Student: What stands out at this site is a lone phenylalanine on a target helix crowded with charged side chains. The target is a CMP/dCMP-type deaminase domain protein from Candidatus Saccharibacteria, and the binder is a 68-residue minibinder. Here are the starting sequences.
Target: MKRVEGATLESIREHFEEAAFEARRATCLRAKCGSAIVSRSGVVLGTGFNAPPLGDETQRMCEADFAQDKKPKYDKTCCVHAEWNAALDACANASKDQLEGSRLYFMRVDECGDFTDAGEPYCTVCSRISMQAGVAEFALWNNNGADIYPIDEYNHISYEYFKKHPNARQ
Starting binder: RRPLDARDRAFLDAKFRSFQRAFDSGGPPDPEVRASIERYIARFRETYGPDPRPFLALARALDARARR

Predicted starting complex, target first:
């Protein structure tokens, strides 16, 4: 993982803004997430936000304030993740050569649309789909800067997270 | 659906100006720039309902330059 902050952050901030623009469109009642996949030359190859499949609201089965005993299990939500939608978009519209050396930017926004911290690599599905799509790096926003992971490292950490958190397996 | 706010509009304006600068450079149409414009047109139609006309106009101008 490499940390980017200060003046060097400005060269990539626009890509987090791209992901945030997507996140502000998200329809998930629990969290507003967005992603942008950007080529090594700085071109947006794919974008996405979390929503039910194809934007079909009849698929929605979540509520914003689930009671503790009614909260869906981690992997049983109705939304396609922002990262999954971005990967599908990039694979449909970009070449394998464009995806070589590409970076996925993730952003979660609060109810005011402001950036929030992503935390650590926790999603094994997001890591596997991103790896399968040919994404080379995964960038998370934390503490007013970027944590940029090689995709292999992101994948490894997501598996370690899964092992340490039994509720993530339910 | 959340309506476009001032921040969203500033982001879209900045993106439009970036595409306009690429157009104003006067060089051959960059296929990646053209594809990026089409992505934003599609996103507007799917997500917001706002008129994507500024991006459509720029896409048409790029196409016209390519036909020169």
């Amino acid at each position: 993982m490499k940390r980017v902050e200060g003046a060097t952050l400005e060269s990539i901030r626009e890509h987090f803004e791209e992901a945030a623009f997507e996140a502000r469109r998200a329809t998930c009642l629990r969290a507003k997430c967005g992603s942008a996949i950007v080529s090594r030359s700085g071109v947006v190859l794919g974008t996405g936000f979390n929503a039910p499949p194809l934007g079909d609201e009849t698929q929605r089965m979540c509520e914003a304030d689930f009671a503790q005993d009614k909260k869906p299990k981690y992997d049983k939500t109705c939304c396609v993740h922002a990262e999954w939608n971005a990967a599908l978009d990039a694979c449909a519209n970009a070449s394998k050569d464009q995806l070589e050396g590409s970076r996925l930017y993730f952003m979660r926004v609060d109810e005011c649309g402001d950036f929030t911290d992503a935390g650590e690599p926790y999603c094994t599905v997001c890591s596997r789909i991103s790896m399968q799509a040919g994404v080379a790096e995964f960038a998370l926003w934390n503490n007013n800067g970027a944590d940029i992971y090689p995709i292999d490292e992101y994948n490894h950490i997501s598996y370690e997270y899964f092992k340490k958190h039994p509720n993530a397996r339910q | 659906r959340r309506p476009l706010d001032a921040r969203d509009r500033a982001f879209l304006d900045a993106k439009f100006r970036s595409f306009q600068r690429a157009f104003d450079s006067g060089g051959p149409p960059d296929p990646e720039v053209r594809a990026s414009i089409e992505r934003y047109i599609a996103r507007f139609r799917e997500t917001y309902g706002p008129d994507p006309r500024p991006f459509l106009a720029l896409a048409r101008a790029l196409d016209a330059r390519a036909r020169r």
What does the site look like?

Tutor: The phenylalanine is Phe21 of the target. Around it on the target's helices lie Glu14, Glu17, Glu18, Glu22, Arg24 and Arg25, with Asp89 further along. Beside them are a strand and loop stretch, Val43 to Thr47, and another loop, Cys112 to Asp114. The binder covers this with its first two helices. Everything here, structures and binding effects alike, is computed rather than measured, and may be wrong.

Student: Binder Arg7, on helix 1, faces the target's Cys112–Asp114 loop. What does R7A do?

Tutor: Predicted binding is reduced. Arg7 forms a salt bridge with target Asp114, hydrogen-bonds to the backbone of Cys112 and Gly113, and lies against Arg24. With Ala7 the model finds no dependable pose. Alanine is short and uncharged, so the likely loss is the pairing with Asp114. The starting design remains the current lead.

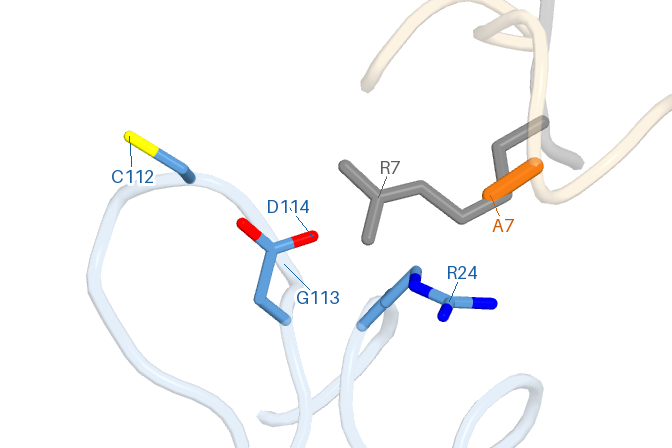
R7A, with the old side chain in gray, the new one in orange and target residues Arg24, Cys112, Gly113 and Asp114 in blue. Only one of the repeated predictions is pictured each time, with dashes for its possible hydrogen bonds; the text counts only contacts that most of the models share.

Student: One turn along helix 1, binder Phe11 rests on target Glu17, Glu18 and Phe21. How does F11W fare?

Tutor: It is predicted to diminish binding by a large margin. Tryptophan is also aromatic, but bulkier, and the model can't place the complex with confidence. The extra size probably doesn't fit where phenylalanine does. The current lead stands.

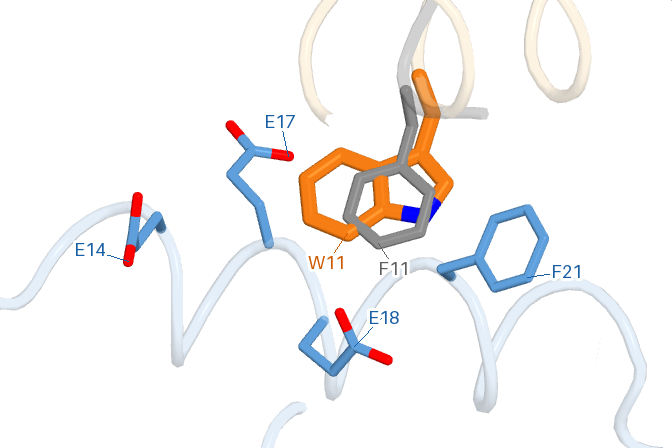
F11W beside target residues Glu14, Glu17, Glu18 and Phe21.

Student: Back to binder position 7, this time keeping the positive charge: R7K?

Tutor: Predicted binding is improved, and this candidate becomes the current lead. Lys7 keeps the salt bridge with target Asp114, a hydrogen bond to the backbone of Cys112 and the contact with Gly113. It no longer sits close to the like-charged Arg24, which may be the advantage. Binder Asp8 also gains a salt bridge with Arg24.

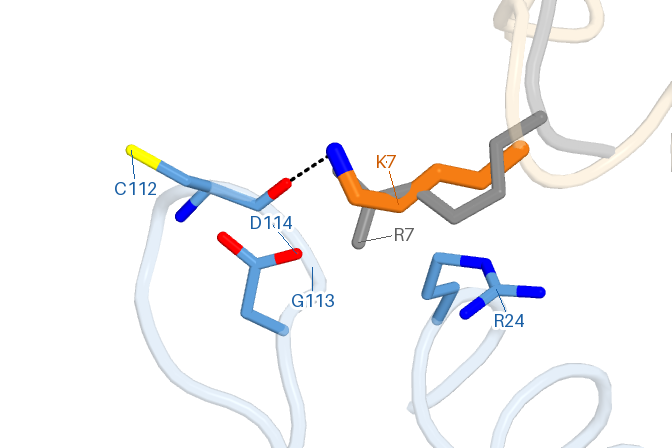
R7K beside target residues Arg24, Cys112, Gly113 and Asp114.

Student: The next candidate combines K7Q with two helix 2 substitutions near target Val43: E32W and S36I. What happens?

Tutor: The modelled interaction gets much weaker, with no reliable pose. Glutamine is polar but uncharged, so it can't keep Lys7's salt bridge with Asp114. Glu32 had lain against Val43, while Ser36 only grazed it. With three substitutions made together, the blame can't be divided. The current lead is kept.

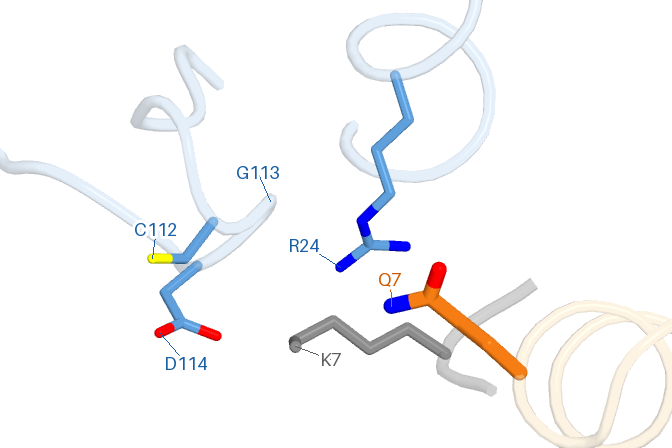
K7Q beside target residues Arg24, Cys112, Gly113 and Asp114.

Student: And K7Y, F11W and Y40M together? Binder Tyr40, on helix 2, hydrogen-bonds to target Glu18 and lies against it.

Tutor: Predicted binding is greatly reduced, again without a trustworthy pose. Tyrosine at 7 lacks the charge that pairs with Asp114, and methionine at 40 can't make Tyr40's hydrogen bond. F11W was already harmful alone, so this result says little about the other two. The current lead is unchanged.

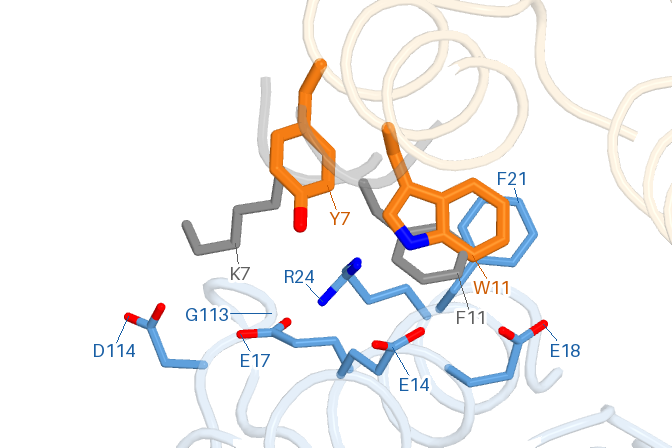
F11W and K7Y laid onto the earlier design's pose, near target residues Glu14, Glu17, Glu18, Phe21, Arg24, Gly113 and Asp114.

Student: Binder Ser18, near the end of helix 1, has no steady contact with the target. Does S18R change anything?

Tutor: Predicted binding is essentially unchanged. Arg18 forms a salt bridge with target Glu14, a sensible match of opposite charges, yet the added pairing seems to contribute little overall. The substitution isn't carried forward.

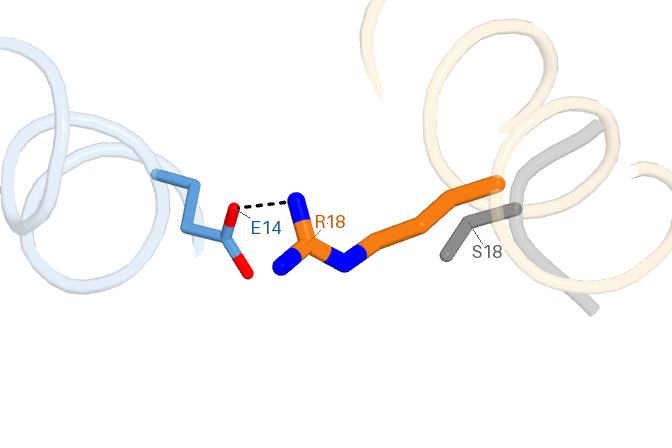
S18R beside target residue Glu14.

Student: What about D51A, in a binder loop that doesn't touch the target?

Tutor: It is predicted to boost binding, and it becomes the current lead. Neither Asp51 nor Ala51 makes a steady contact. Elsewhere, binder Arg39 shifts from target Val44 to target Thr47, and Tyr48 reaches Glu22, while binder Thr47 leaves Arg25. These small exchanges don't clearly explain the gain.

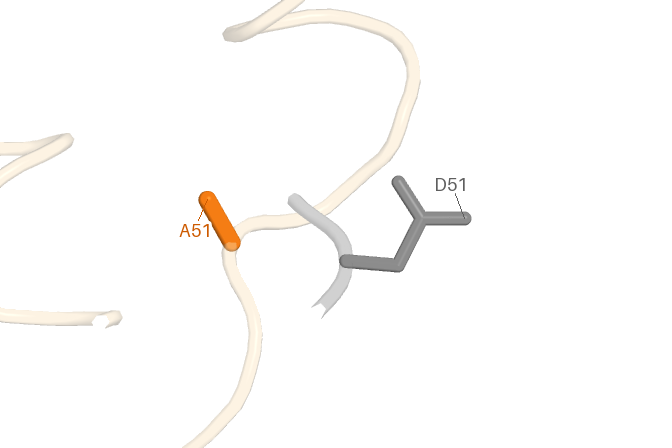
D51A, with no target residue close enough to be drawn.

Student: Next come V33L and S36Q on helix 2, plus P54R on helix 3. Only Ser36 comes near the target, brushing Val43. The outcome?

Tutor: The modelled interaction gets stronger, and all three substitutions enter the current lead. Gln36 now lies against Val43, perhaps because its side chain is longer than serine's. Positions 33 and 54 have no steady target contact before or after, but they could still matter, so Gln36 can't claim the gain.

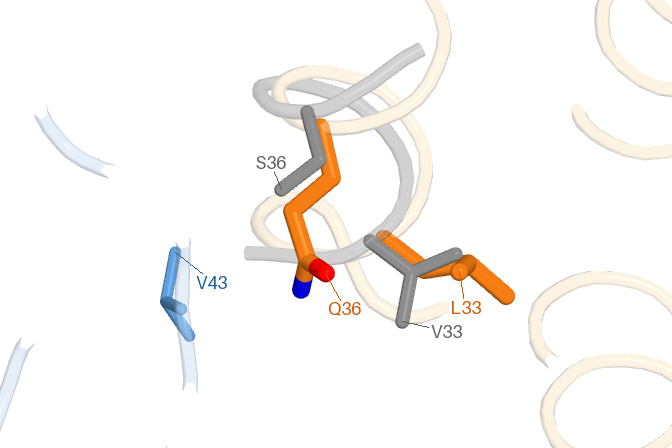
S36Q and V33L near target residue Val43.

Student: Now A14M on helix 1, with Y40L and Y48F on helix 2. Ala14 has no steady contact, Tyr40 bonds to target Glu18, and Tyr48 touches Phe21, Glu22 and Arg25. What does the swap do?

Tutor: Overall, no real change in predicted binding. Met14 reaches Glu14 and Glu17, but Leu40 gives up the Glu18 hydrogen bond and only skims Phe21. Phe48 keeps Phe21 and loses the hydrogen bond to Glu22. Binder Arg43 gains a salt bridge with Glu18, while Asp8 loses one with Arg25. Gains and losses may roughly cancel. The current lead stays.

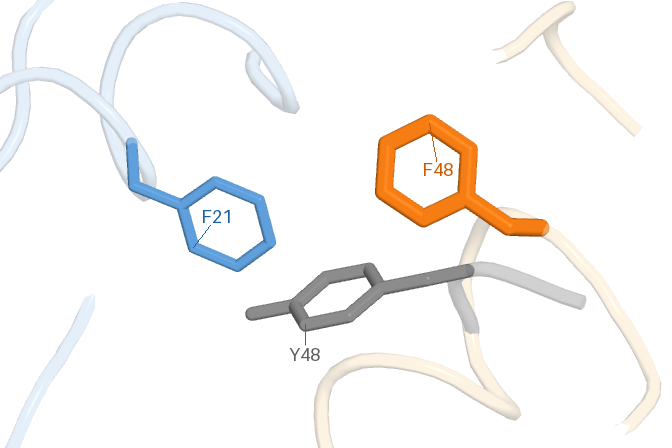
Y48F beside target residue Phe21, with the old binder laid onto the new pose.

Student: Q36M alone, then. Does a greasier side chain suit target Val43?

Tutor: It is predicted to diminish binding severely. Met36 still packs against Val43, so the direct contact doesn't explain the drop. Asp8's salt bridge with Arg25 disappears, but the previous candidate lost that too without a penalty. The cause stays open, and Gln36 remains in the current lead.

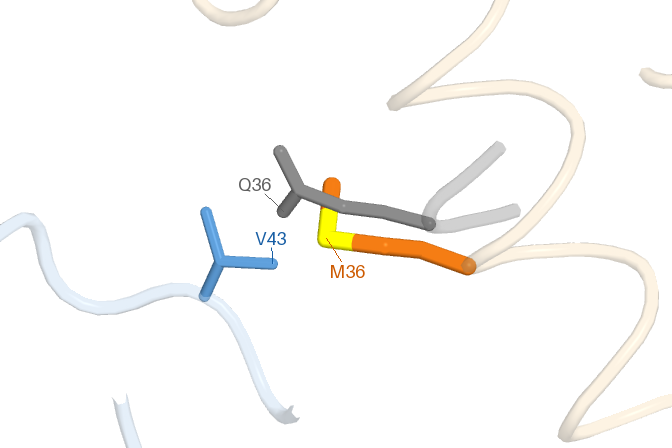
Q36M beside target residue Val43.

Student: The next candidate has P28L in a loop and Y40L and R45E on helix 2. Pro28 and Arg45 have no steady target contact, while Tyr40 still holds Glu18. How does it do?

Tutor: Predicted binding is improved, so this is the new current lead. Leu28 just reaches Val43, Leu40 skims Phe21, and Glu45 touches nothing steadily. Although Tyr40's bond to Glu18 is gone, binder Arg43 now forms a salt bridge there. Gln36 also gains packing on Val44 and a hydrogen bond to its backbone. Which substitution brings the benefit can't be told.

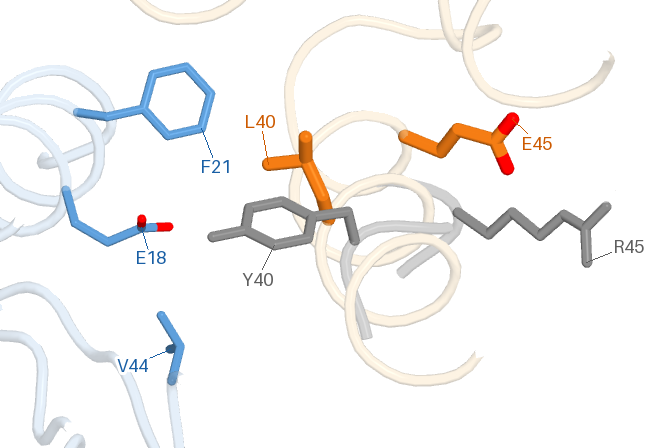
Y40L and R45E near target residues Glu18, Phe21 and Val44.

Student: What if three arginines go in: D8R on helix 1, with Q36R and F44R on helix 2? Asp8 pairs with target Arg24 and touches Phe21, Gln36 holds Val43 and Val44, and Phe44 skims Phe21.

Tutor: The modelled interaction gets far weaker, with no confident arrangement. D8R puts a positive charge where a negative one had paired with Arg24, so repulsion is a plausible contributor. The three effects can't be separated. The current lead holds.

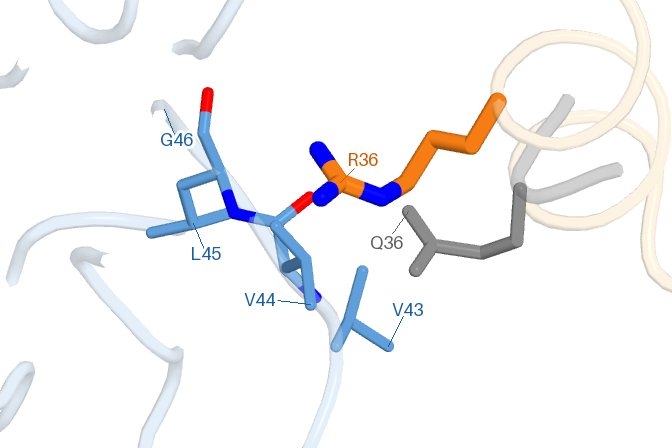
Q36R laid onto the earlier design's pose, near target residues Val43, Val44, Leu45 and Gly46.

Student: Does S18R behave differently on this newer lead, where Ser18 just grazes target Glu14?

Tutor: No, predicted binding stays about level. Arg18 again pairs with Glu14 and also packs on it, but the extra contact still brings no clear benefit. Ser18 stays.

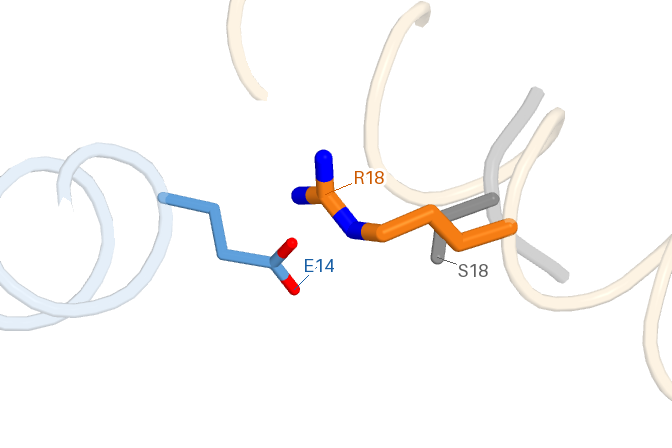
S18R on the newer lead, beside target residue Glu14.

Student: And A14M on helix 1 with P31A and A35R on helix 2, three positions without steady target contacts?

Tutor: There is little to separate it from the current lead in predicted binding. Met14 again lies against Glu14 and Glu17, while Ala31 and Arg35 make no steady contact. Methionine's nonpolar surface may gain little from two charged neighbours. The lead is retained.

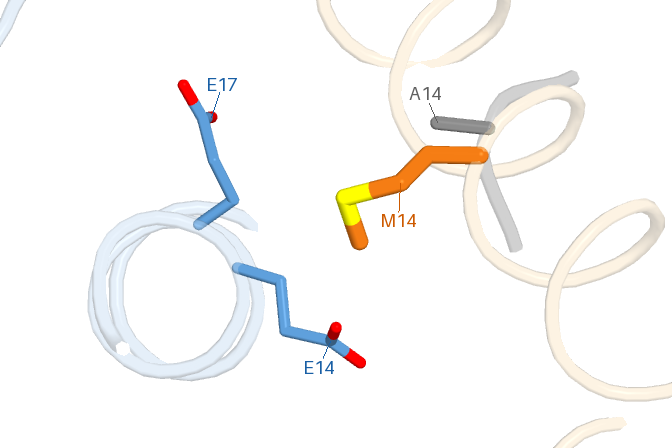
A14M beside target residues Glu14 and Glu17.

Student: Now R39F, R43L and E46Q, all on helix 2. Arg39 pairs with target Asp89, Arg43 with Glu18 and Glu22, and Glu46 with Arg25. What follows?

Tutor: A large predicted loss of binding. Phe39 packs on Val44, Gly46 and Thr47 of the target, and Leu43 on Phe21, Glu22 and Arg25. Gln46 keeps only a hydrogen bond to Arg25. The new packing probably doesn't repay the lost salt bridges, though the shares are unknown. The current lead survives.

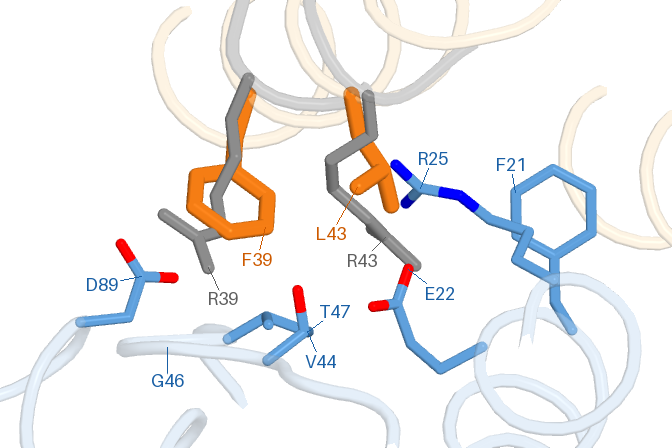
R43L and R39F near target residues Phe21, Glu22, Arg25, Val44, Gly46, Thr47 and Asp89.

Student: Can R43F alone tell us about binder position 43?

Tutor: Yes: by itself it is predicted to weaken binding greatly, and no dependable pose emerges. Phenylalanine can't form Arg43's salt bridges with Glu18 and Glu22, the likeliest reason for the loss. Arg43 is kept in the current lead.

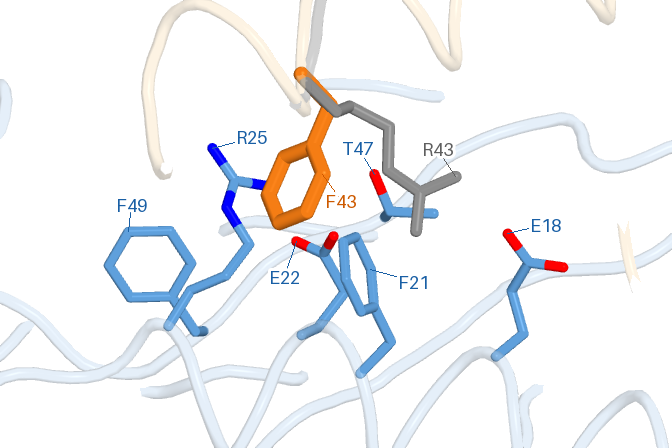
R43F laid onto the earlier design's pose, near target residues Glu18, Phe21, Glu22, Arg25, Thr47 and Phe49.

Student: Around target Phe21, what do L12M on helix 1 and F44M and Y48F on helix 2 do? Tyr48 packs on Phe21, Phe44 skims it, and Leu12 has no steady contact.

Tutor: Predicted binding barely moves. Met12 now touches Phe21, Met44 still skims it, and Phe48 keeps its packing. As both Tyr48 and Phe48 are aromatic, they may serve Phe21 similarly. The current lead is not replaced.

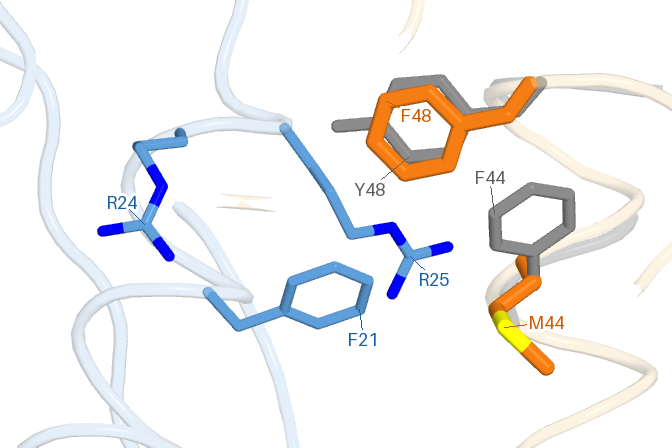
Y48F and F44M near target residues Phe21, Arg24 and Arg25.

Student: And K7Y on helix 1 with L40F and E46R on helix 2? Lys7 pairs with target Asp114, Leu40 skims Phe21, and Glu46 pairs with Arg25.

Tutor: The modelled interaction gets drastically weaker, and the pose is unreliable. Tyr7 lacks the charge for Asp114, and Arg46 would bring a like charge towards Arg25. Either could contribute, but the set doesn't isolate them. The current lead stays as it was.

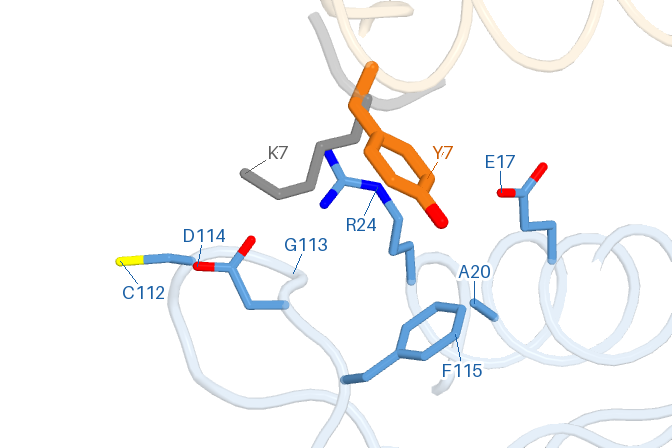
K7Y near target residues Glu17, Ala20, Arg24, Cys112, Gly113, Asp114 and Phe115.

Student: Which design comes out on top?

Tutor: The one carrying R7K, D51A, V33L, S36Q, P54R, P28L, Y40L and R45E. Its predicted binding is far better than the starting design's, with a confidently modelled interface.
Final binder: RRPLDAKDRAFLDAKFRSFQRAFDSGGLPDPELRAQIERLIARFEETYGPAPRRFLALARALDARARR

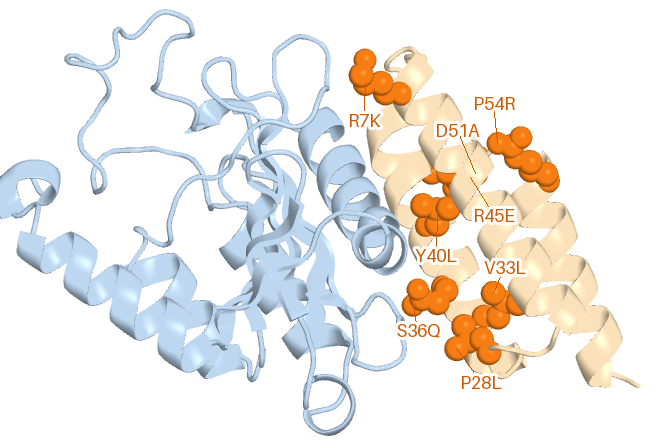
The whole final complex, with the target in pale blue, the binder in pale orange and the side chains that differ from the start as orange spheres.

Student: So what does this target want from a binder?

Tutor: The predictions favor matched charge around a small aromatic contact. Position 7 wants a positive side chain for target Asp114: lysine beats arginine, alanine alone is worse, and glutamine and tyrosine appear only in failed combinations. Position 43 wants arginine for Glu18 and Glu22, as phenylalanine alone is very costly. Arg39 facing Asp89, and Asp8 and Glu46 facing Arg24 and Arg25, look worth keeping, though they were changed only in combinations.

At position 11, phenylalanine suits Phe21 and its neighbours, and tryptophan should be avoided. Position 48 seems to accept tyrosine or phenylalanine. At position 36, glutamine is favored over methionine near Val43 and Val44, for reasons the contacts don't settle. Leucine is tolerated at position 40, with its own effect unproven.

Extra contacts with Glu14, from arginine at 18 or methionine at 14, bring no clear gain. Meanwhile, D51A improves the prediction without touching the target, so a contact list alone is an incomplete guide.